# Tracing side-chain swaps in a nanobody against a universal stress protein

The target was a universal stress protein from Alphaproteobacteria: MFKKILHANDGSEGAFRALAEAIEIAKLHGAELHMVSVEEIQWMPGSREEVIGEKELKNHRFEDAIKRAKRQAKKQKLEITTHLLIGHPVKAISEFAKQKGFDVLVIGYVGHSRLHDMLIGGTAERLVRLAPCTVIVVK

The starting nanobody, numbered sequentially rather than by an antibody scheme: QVQLAESGGGLVQPGGSLRLSCSASGGDSYIGIMGWYRQAPGKQRELVASIIVWDSDDTNYADSVKGRFTISRDNVEKRVYLEMNNLKPEDTAVYYCNARDFEGQYWGQGTQVTVSS

In silico complex, binder last:
């Protein structure tokens, strides 16, 4: 029985279709619903501090996605807890799900990222293989 | 509010080893990067090593410490370690733990490392 649900969201429309399903599953099971987004930081030779600089951290791209997700869950009378991580999407989501004891991971089949792929087949496929829990892929 | 606690500094002879530890506590902030900086007398604070918390294979080292120092983290807690091997007199400094989230940076109070005969 699903009690603690994690939804990974990269800001794409496919991610929000997956969120809609995650909300329905959470309602049906009376489960906690959490959403996670992962910001990637790339290291550049000789300038790693400058790449990770405050500008990128302060201007994280998921602010609108988080607001949208909270509005969507509120319309269904469901509280959603949101998380923002730094790291590689597959590694970070997998480790977060394990460390926080999530029962199920809900992801979109198609995703999109300008910095690195949470994309089609690659990210979803690796999460299906590597996540420490049941994975639901929403098409 | 995030608080950082360092330990493990001290006096050591050249060629010796030390292990620094730093733990983050307090607040609900989501720390994404942890690391170590050092400041020697009369010099600016410089990066020694850093690690991305949710991607612990992603580490960064100053050229002067590569191959001698190793940063690692506890996989369940926001705690990081700096293993310092083959220490040299030029490694003498106050070592500061640093943590970063999307709100800003946090600093420890520092721990003295002295490499001397």
């Amino acid at each position: 029985m699903f009690k603690k649900i994690l939804h990974a969201n990269d800001g794409s429309e496919g991610a929000f279709r997956a969120l809609a399903e995650a909300i329905e599953i959470a309602k049906l099971h009376g489960a906690e619903l959490h959403m996670v987004s992962v910001e990637e930081i790339q290291w550049m030779p000789g300038s790693r501090e400058e790449v990770i600089g405050e500008k990128e951290l302060k201007n994280h791209r998921f602010e609108d996605a988080i607001k949208r997700a909270k509005r969507q869950a509120k319309k269904q009378k469901l509280e959603i807890t949101t998380h923002l991580l730094i790291g590689h999407p597959v590694k970070a989501i997998s480790e977060f799900a394990k460390q926080k004891g999530f029962d199920v991971l809900v992801i979109g089949y198609v995703g999109h990222s300008r910095l690195h792929d949470m994309l089609i087949g690659g990210t979803a496929e690796r999460l299906v293989r590597l996540a420490p829990c049941t994975v639901i892929v929403v098409k | 509010q995030v608080q950082l606690a360092e330990s493990g500094g001290g006096l050591v002879q050249p060629g010796g080893s030390l292990r620094l530890s730093c733990s983050a506590s307090g607040g609900d902030s989501y720390i994404g990067i942890m690391g170590w900086y050092r400041q020697a007398p009369g010099k600016q604070r410089e990066l020694v090593a850093s690690i991305i918390v949710w991607d612990s294979d992603d580490t960064n080292y100053a050229d002067s410490v590569k191959g001698r120092f190793t940063i690692s983290r506890d996989n369940v807690e926001k705690r990081v370690y700096l293993e310092m091997n083959n220490l040299k007199p030029e490694d003498t400094a106050v070592y500061y733990c640093n943590a970063r989230d999307f709100e800003g940076q946090y600093w420890g109070q520092g721990t003295q490392v002295t490499v001397s005969s």

Every structure and binding outcome here was computed, not measured.

## Tryptophan 54 to leucine, arginine 100 to tryptophan

According to the prediction, these swaps made the binder worse at holding the target than the starting design, which remained the reference. Trp54 in CDR2 had rested against target Leu85 and the helix bearing Ala92, Glu95, Phe96 and Gln99, while Arg100 in CDR3 only grazed target Ile52. The mutant could not be placed reliably, leaving the cause open.

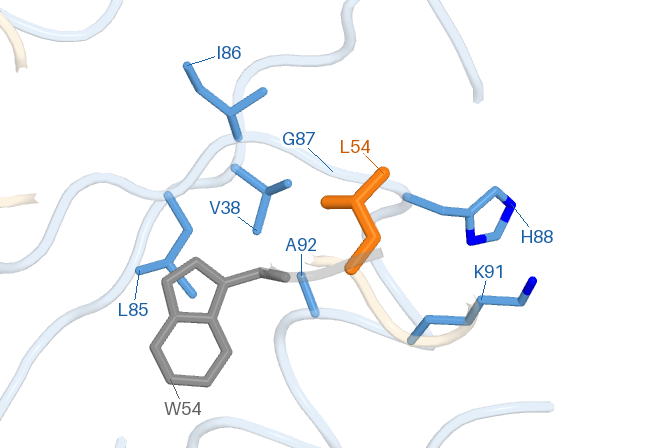
Tryptophan 54 to leucine, overlaid on the reference pose, with the old side chain gray, the new orange, and target residues including Leu85 and Ala92 blue. Only one of the repeated predictions is pictured each time, with dashes for its possible hydrogen bonds; the text follows the consensus of the predictions, so the two can differ.

## Glycine 32 to serine, aspartate 55 to tyrosine

Judged against the reference, this pair diminished predicted binding. Gly32 in CDR1 had hardly reached target Ile86, but Asp55 in CDR2 had lain against target His88 and formed a salt bridge to Lys91. Losing that charge pair may have hurt, though no dependable pose emerged to show it.

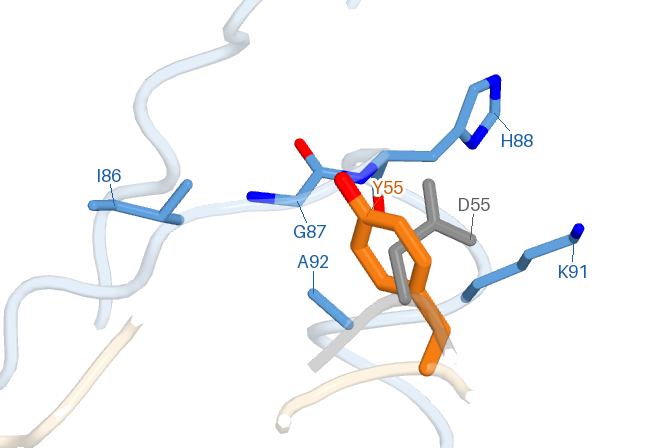
Aspartate 55 to tyrosine, overlaid on the reference pose near target His88 and Lys91.

## Tryptophan 54 to leucine, aspartate 58 to asparagine

These CDR2 swaps appeared highly beneficial to modelled binding, and the mutant became the reference. In a shifted pose, Leu54 kept target Leu85, Ala92 and Glu95 and added a main-chain hydrogen bond with His88. Asn58 lay against target Trp43 and hydrogen-bonded to it, where aspartate had only brushed it. Binder Tyr30 also gained target Leu85, Phe96 and Lys100. The smaller leucine and neutral amide may have let the loop seat better, but neither was tested alone.

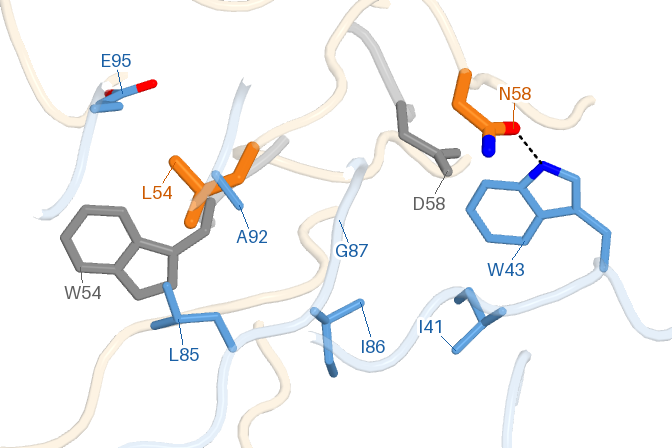
Tryptophan 54 to leucine and aspartate 58 to asparagine, with target Trp43, Leu85 and Ala92.

## Tyrosine 30 to asparagine, glycine 32 to methionine

Taken together, these CDR1 swaps appeared roughly binding-neutral in the model and were not kept. Asn30 gave up the tyrosine's contacts with target Leu85, Phe96 and Lys100, while Met32 reached onto target Ile86. One hydrophobic contact may have compensated for the others.

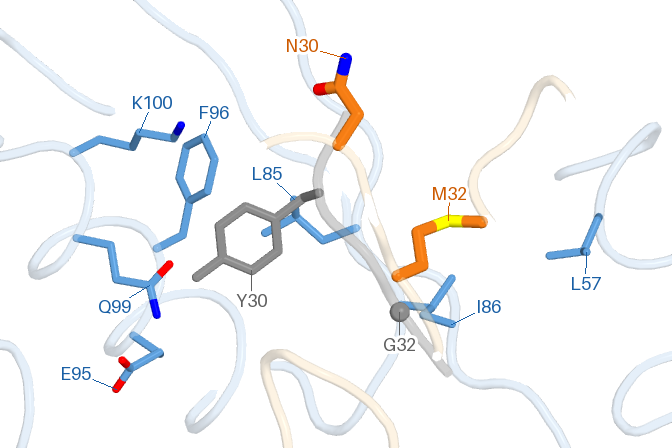
Tyrosine 30 to asparagine and glycine 32 to methionine, with target Leu85, Ile86 and Phe96.

## Isoleucine 33 to methionine, aspartate 101 to leucine

Carrying these swaps, the nanobody was predicted to bind more weakly than the reference. Met33 in CDR1 met target Trp43 as isoleucine had, and position 101 in CDR3 stayed marginal. However, the pose moved, and binder Leu54 lost target Leu85 and its main-chain bond to His88, suggesting an indirect cost.

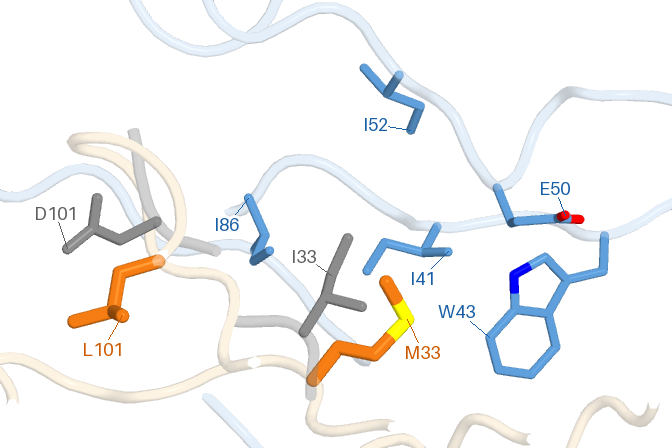
Isoleucine 33 to methionine and aspartate 101 to leucine, with target Trp43 and Ile86.

## Glycine 32 to proline, phenylalanine 102 to tryptophan

The prediction had this mutant holding the target better, and it became the reference. Pro32 settled onto target Ile86, perhaps also stiffening CDR1. In CDR3, Trp102 kept the phenylalanine's hydrophobic partners, target Leu57, Leu84, Leu85 and Ile86, and let go of His60. It also hydrogen-bonded to the Leu57 backbone; an indole offers a donor that a phenyl ring lacks. Binder Tyr30 traded some packing for a bond to the target Ile86 backbone. Either swap could have supplied the gain.

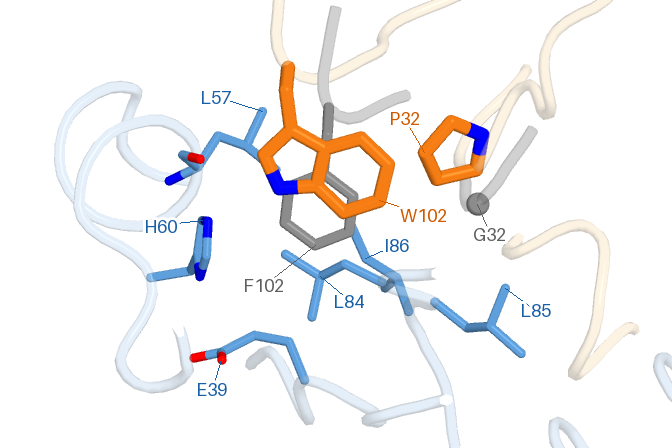
Glycine 32 to proline and phenylalanine 102 to tryptophan, with target Leu57, Leu84 and Ile86.

## Isoleucine 52 to valine, arginine 100 to leucine

Relative to the reference, these swaps reduced computed binding. The shorter Val52 in CDR2 retained target Trp43 and Ile86 but no longer reached Ile41. Binder Arg100 had by now formed a salt bridge with target Glu50 and leaned on Leu57, whereas leucine found only target Val51. Both losses plausibly counted.

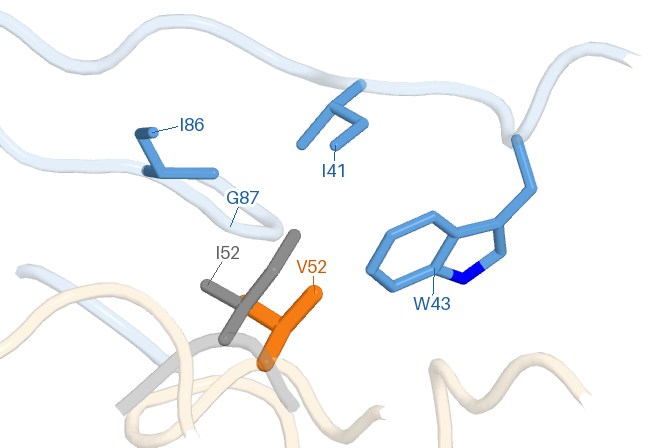
Isoleucine 52 to valine, with target Ile41, Trp43 and Ile86.

## Isoleucine 52 to valine, aspartate 55 to asparagine

This pair appeared severely detrimental to predicted binding, and no trustworthy pose was found. Binder Asp55 had sat against target Gly87 and His88, bonding to the His88 backbone and pairing with Lys91. Asparagine preserves the shape but removes the charge. Since the previous Val52 mutant still docked, suspicion fell on the lost carboxylate.

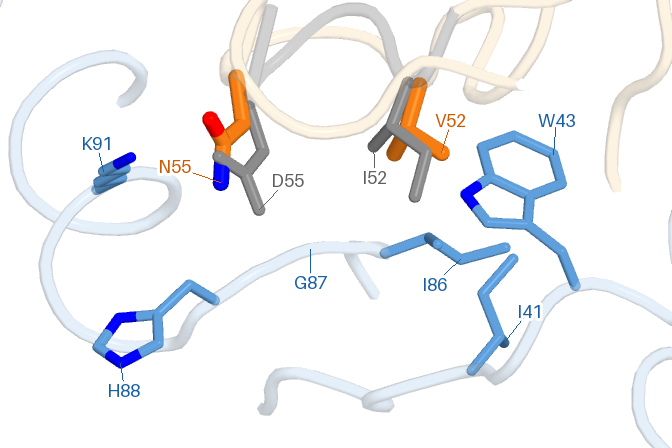
Isoleucine 52 to valine and aspartate 55 to asparagine, overlaid on the reference pose near target Trp43, His88 and Lys91.

## Proline 32 to leucine, arginine 100 to tryptophan

Together, these swaps appeared to disfavor binding in the model. Binder Leu32 added target Leu85 to its Ile86 contact, and Trp100 lay against target Glu54 and Leu57. The extra packing apparently did not repay losing the salt bridge to target Glu50 and the hydrogen bonds from binder Tyr30 and Tyr37 to the target backbone.

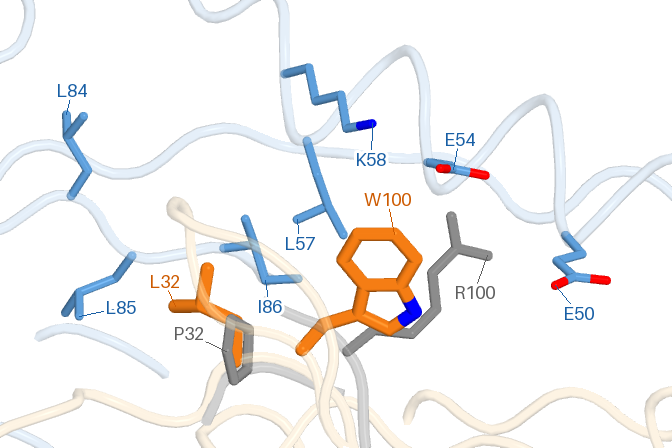
Proline 32 to leucine and arginine 100 to tryptophan, with target Glu50, Leu57 and Ile86.

## Isoleucine 52 to tyrosine, aspartate 55 to glutamine

With these swaps, the nanobody was expected to be a far weaker binder than the reference. Its placement was uncertain, so any explanation was tentative. Tyrosine may have crowded target Ile41, Trp43 and Ile86, where isoleucine had fitted, and glutamine offered no charge for target Lys91.

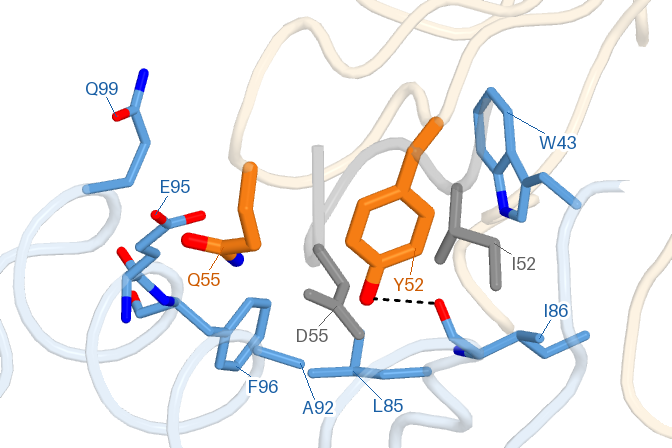
Isoleucine 52 to tyrosine and aspartate 55 to glutamine, with target Trp43, Ile86 and Glu95.

## Aspartate 101 to threonine, glutamine 105 to asparagine

By the prediction, these CDR3 swaps improved the binder's hold, and the mutant became the reference. Thr101, like aspartate, only skimmed target Leu57. Gln105 had found no lasting partner, but the shorter Asn105 hydrogen-bonded to the backbone of target Gly53 and Lys55. Binder Tyr37, in the framework, also engaged target Glu50 and Ile52. The contacts pointed to Asn105, although it was not tested separately.

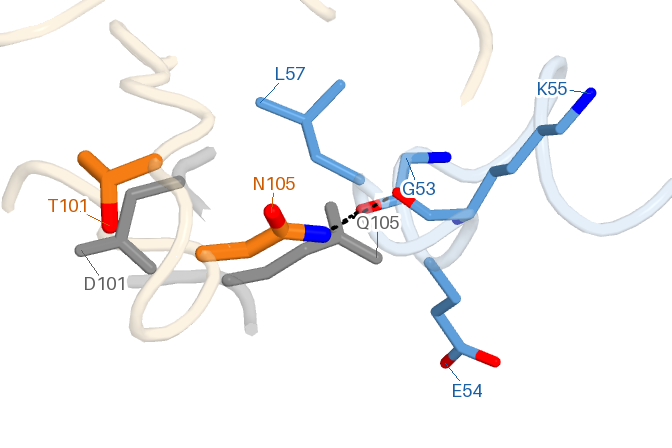
Aspartate 101 to threonine and glutamine 105 to asparagine, with target Gly53, Lys55 and Leu57.

## Tryptophan 102 to phenylalanine, asparagine 105 to glutamine

Against the new reference, these two reversions lowered predicted binding. Binder Phe102 kept target Leu57, Leu84 and Ile86 but lacked the tryptophan's contacts with Lys58 and Asn59 and its hydrogen bond, which in this reference went to the Leu84 backbone. Binder Gln105 again went unpartnered. Both swaps thus removed bonds to the target's main chain, a likely reason for the decline.

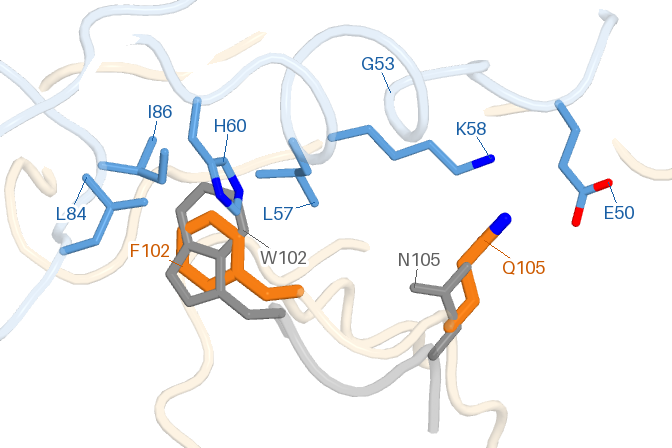
Tryptophan 102 to phenylalanine and asparagine 105 to glutamine, with target Gly53, Leu57 and Leu84.

## Asparagine 58 to methionine, asparagine 105 to histidine

These swaps appeared very damaging to modelled binding and left no reliable pose. Methionine presumably could not reproduce the hydrogen bond to target Trp43, and the histidine ring may have fitted poorly along target Gly53 and Lys55.

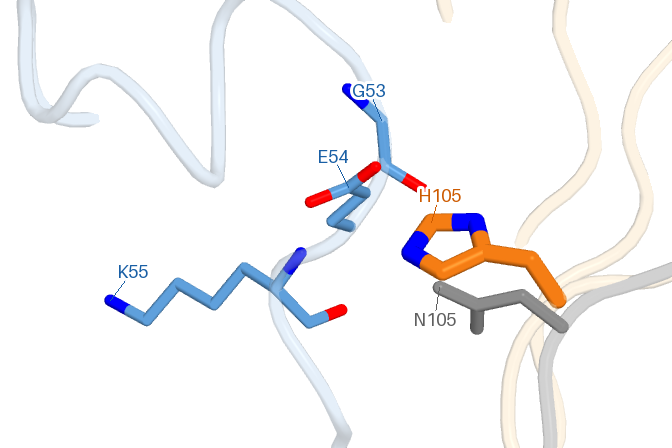
Asparagine 105 to histidine, overlaid on the reference pose near target Gly53, Glu54 and Lys55.

## Asparagine 58 to serine, tryptophan 102 to phenylalanine

Taken as a pair, these swaps strongly disfavored computed binding, and the mutant could not be positioned with confidence. Phe102 had docked in several earlier designs, which cast suspicion on binder Ser58. Although polar, serine may have been too short to bond with target Trp43.

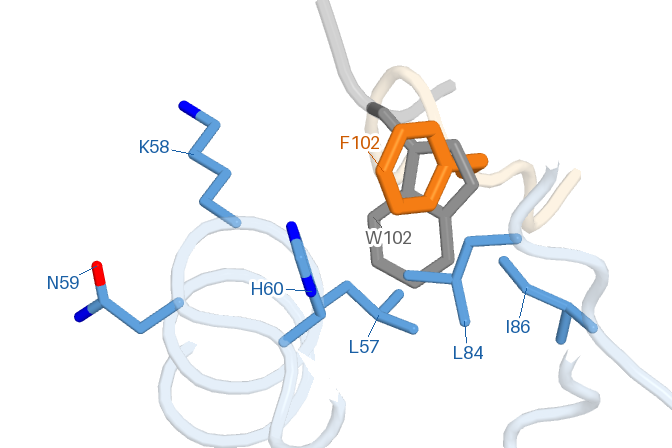
Tryptophan 102 to phenylalanine, with target Leu57, Leu84 and Ile86.

## Asparagine 58 to phenylalanine, asparagine 105 to threonine

Bearing these swaps, the nanobody was predicted to bind much more weakly than the reference, again without a credible pose. The amides that had bonded to target Trp43, Gly53 and Lys55 were both gone, and an aromatic ring and a short hydroxyl apparently could not stand in for them.

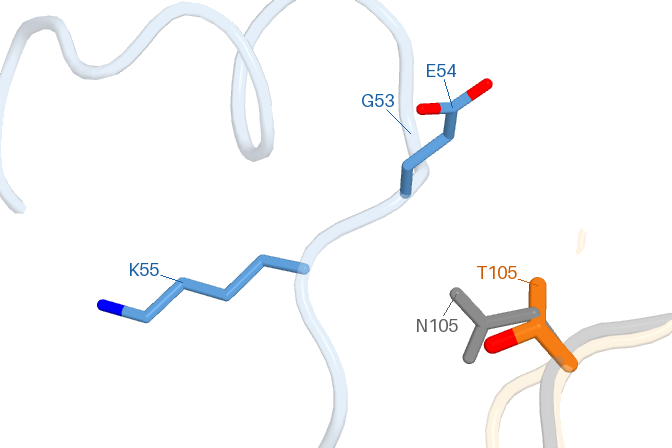
Asparagine 105 to threonine, overlaid on the reference pose near target Gly53 and Lys55.

## Leucine 54 to phenylalanine, threonine 101 to arginine

According to the model, this mutant was far worse at holding the target. Binder Phe54 kept the leucine's partners and added target Gln99 and a main-chain bond with Ala92, while binder Arg101 stayed peripheral. Those local contacts did not explain the drop. The pose shifted, however, and binder Tyr30 and Tyr37 lost their bonds to the target backbone, perhaps the price of accommodating larger side chains.

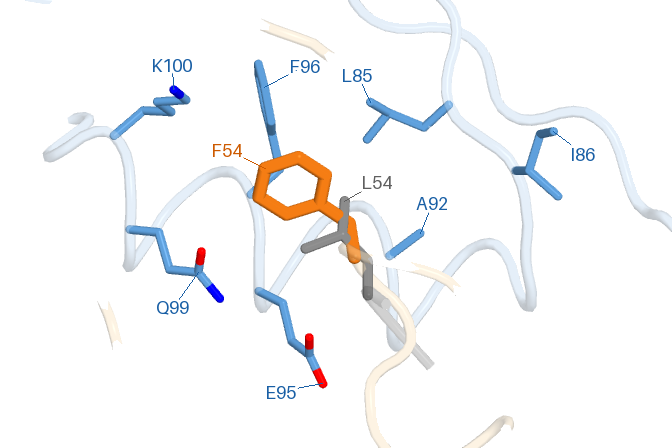
Leucine 54 to phenylalanine, with target Leu85, Ala92, Phe96 and Gln99.

## Proline 32 to glycine, arginine 100 to tryptophan

Compared with the reference, these swaps sharply diminished predicted binding. Gly32 surrendered the proline's packing against target Leu57 and Ile86. Binder Trp100 covered both, where arginine had met only Leu57, but the nanobody moved and its Tyr37 lost target Glu50, Ile52 and Gly53. A looser CDR1, the bulky indole, or both may have been responsible.

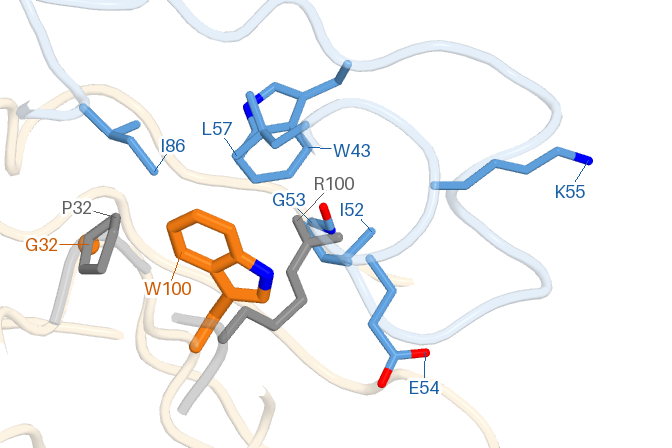
Proline 32 to glycine and arginine 100 to tryptophan, with target Ile52, Leu57 and Ile86.

## What the predictions favored

The best design carried tryptophan 54 to leucine, aspartate 58 to asparagine, glycine 32 to proline, phenylalanine 102 to tryptophan, aspartate 101 to threonine and glutamine 105 to asparagine. It had a confidently modelled interface and was predicted to bind far better than the start.

Its sequence: QVQLAESGGGLVQPGGSLRLSCSASGGDSYIPIMGWYRQAPGKQRELVASIIVLDSDNTNYADSVKGRFTISRDNVEKRVYLEMNNLKPEDTAVYYCNARTWEGNYWGQGTQVTVSS

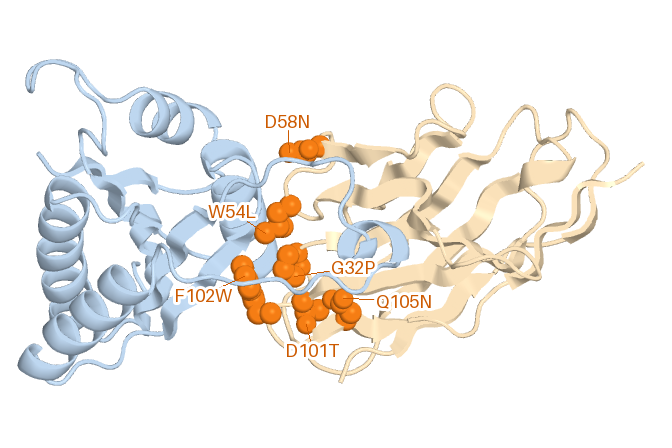
The final complex, with the target pale blue, the binder pale orange and the changed side chains as orange spheres.

Because swaps came in pairs, individual preferences remained inferences. The predictions favored moderately sized hydrophobic side chains on the binder: Pro32 against target Leu57 and Ile86, Ile52 against target Ile41, Trp43 and Ile86, and Leu54 between target Leu85 and the neighboring helix. The larger Trp102 suited the patch around target Leu57 and Leu84, where it could both pack and hydrogen-bond.

Around these, they favored closely matched polar groups: Asp55 for target Lys91, Asn58 for target Trp43, and Asn105, Tyr30 and Tyr37 for exposed target backbone. Binder position 101 made little contact in any form. The predictions argued against neutralizing Asp55, replacing either asparagine, making Arg100 hydrophobic, or adding bulk that gained local packing at the expense of hydrogen bonds to the target's main chain.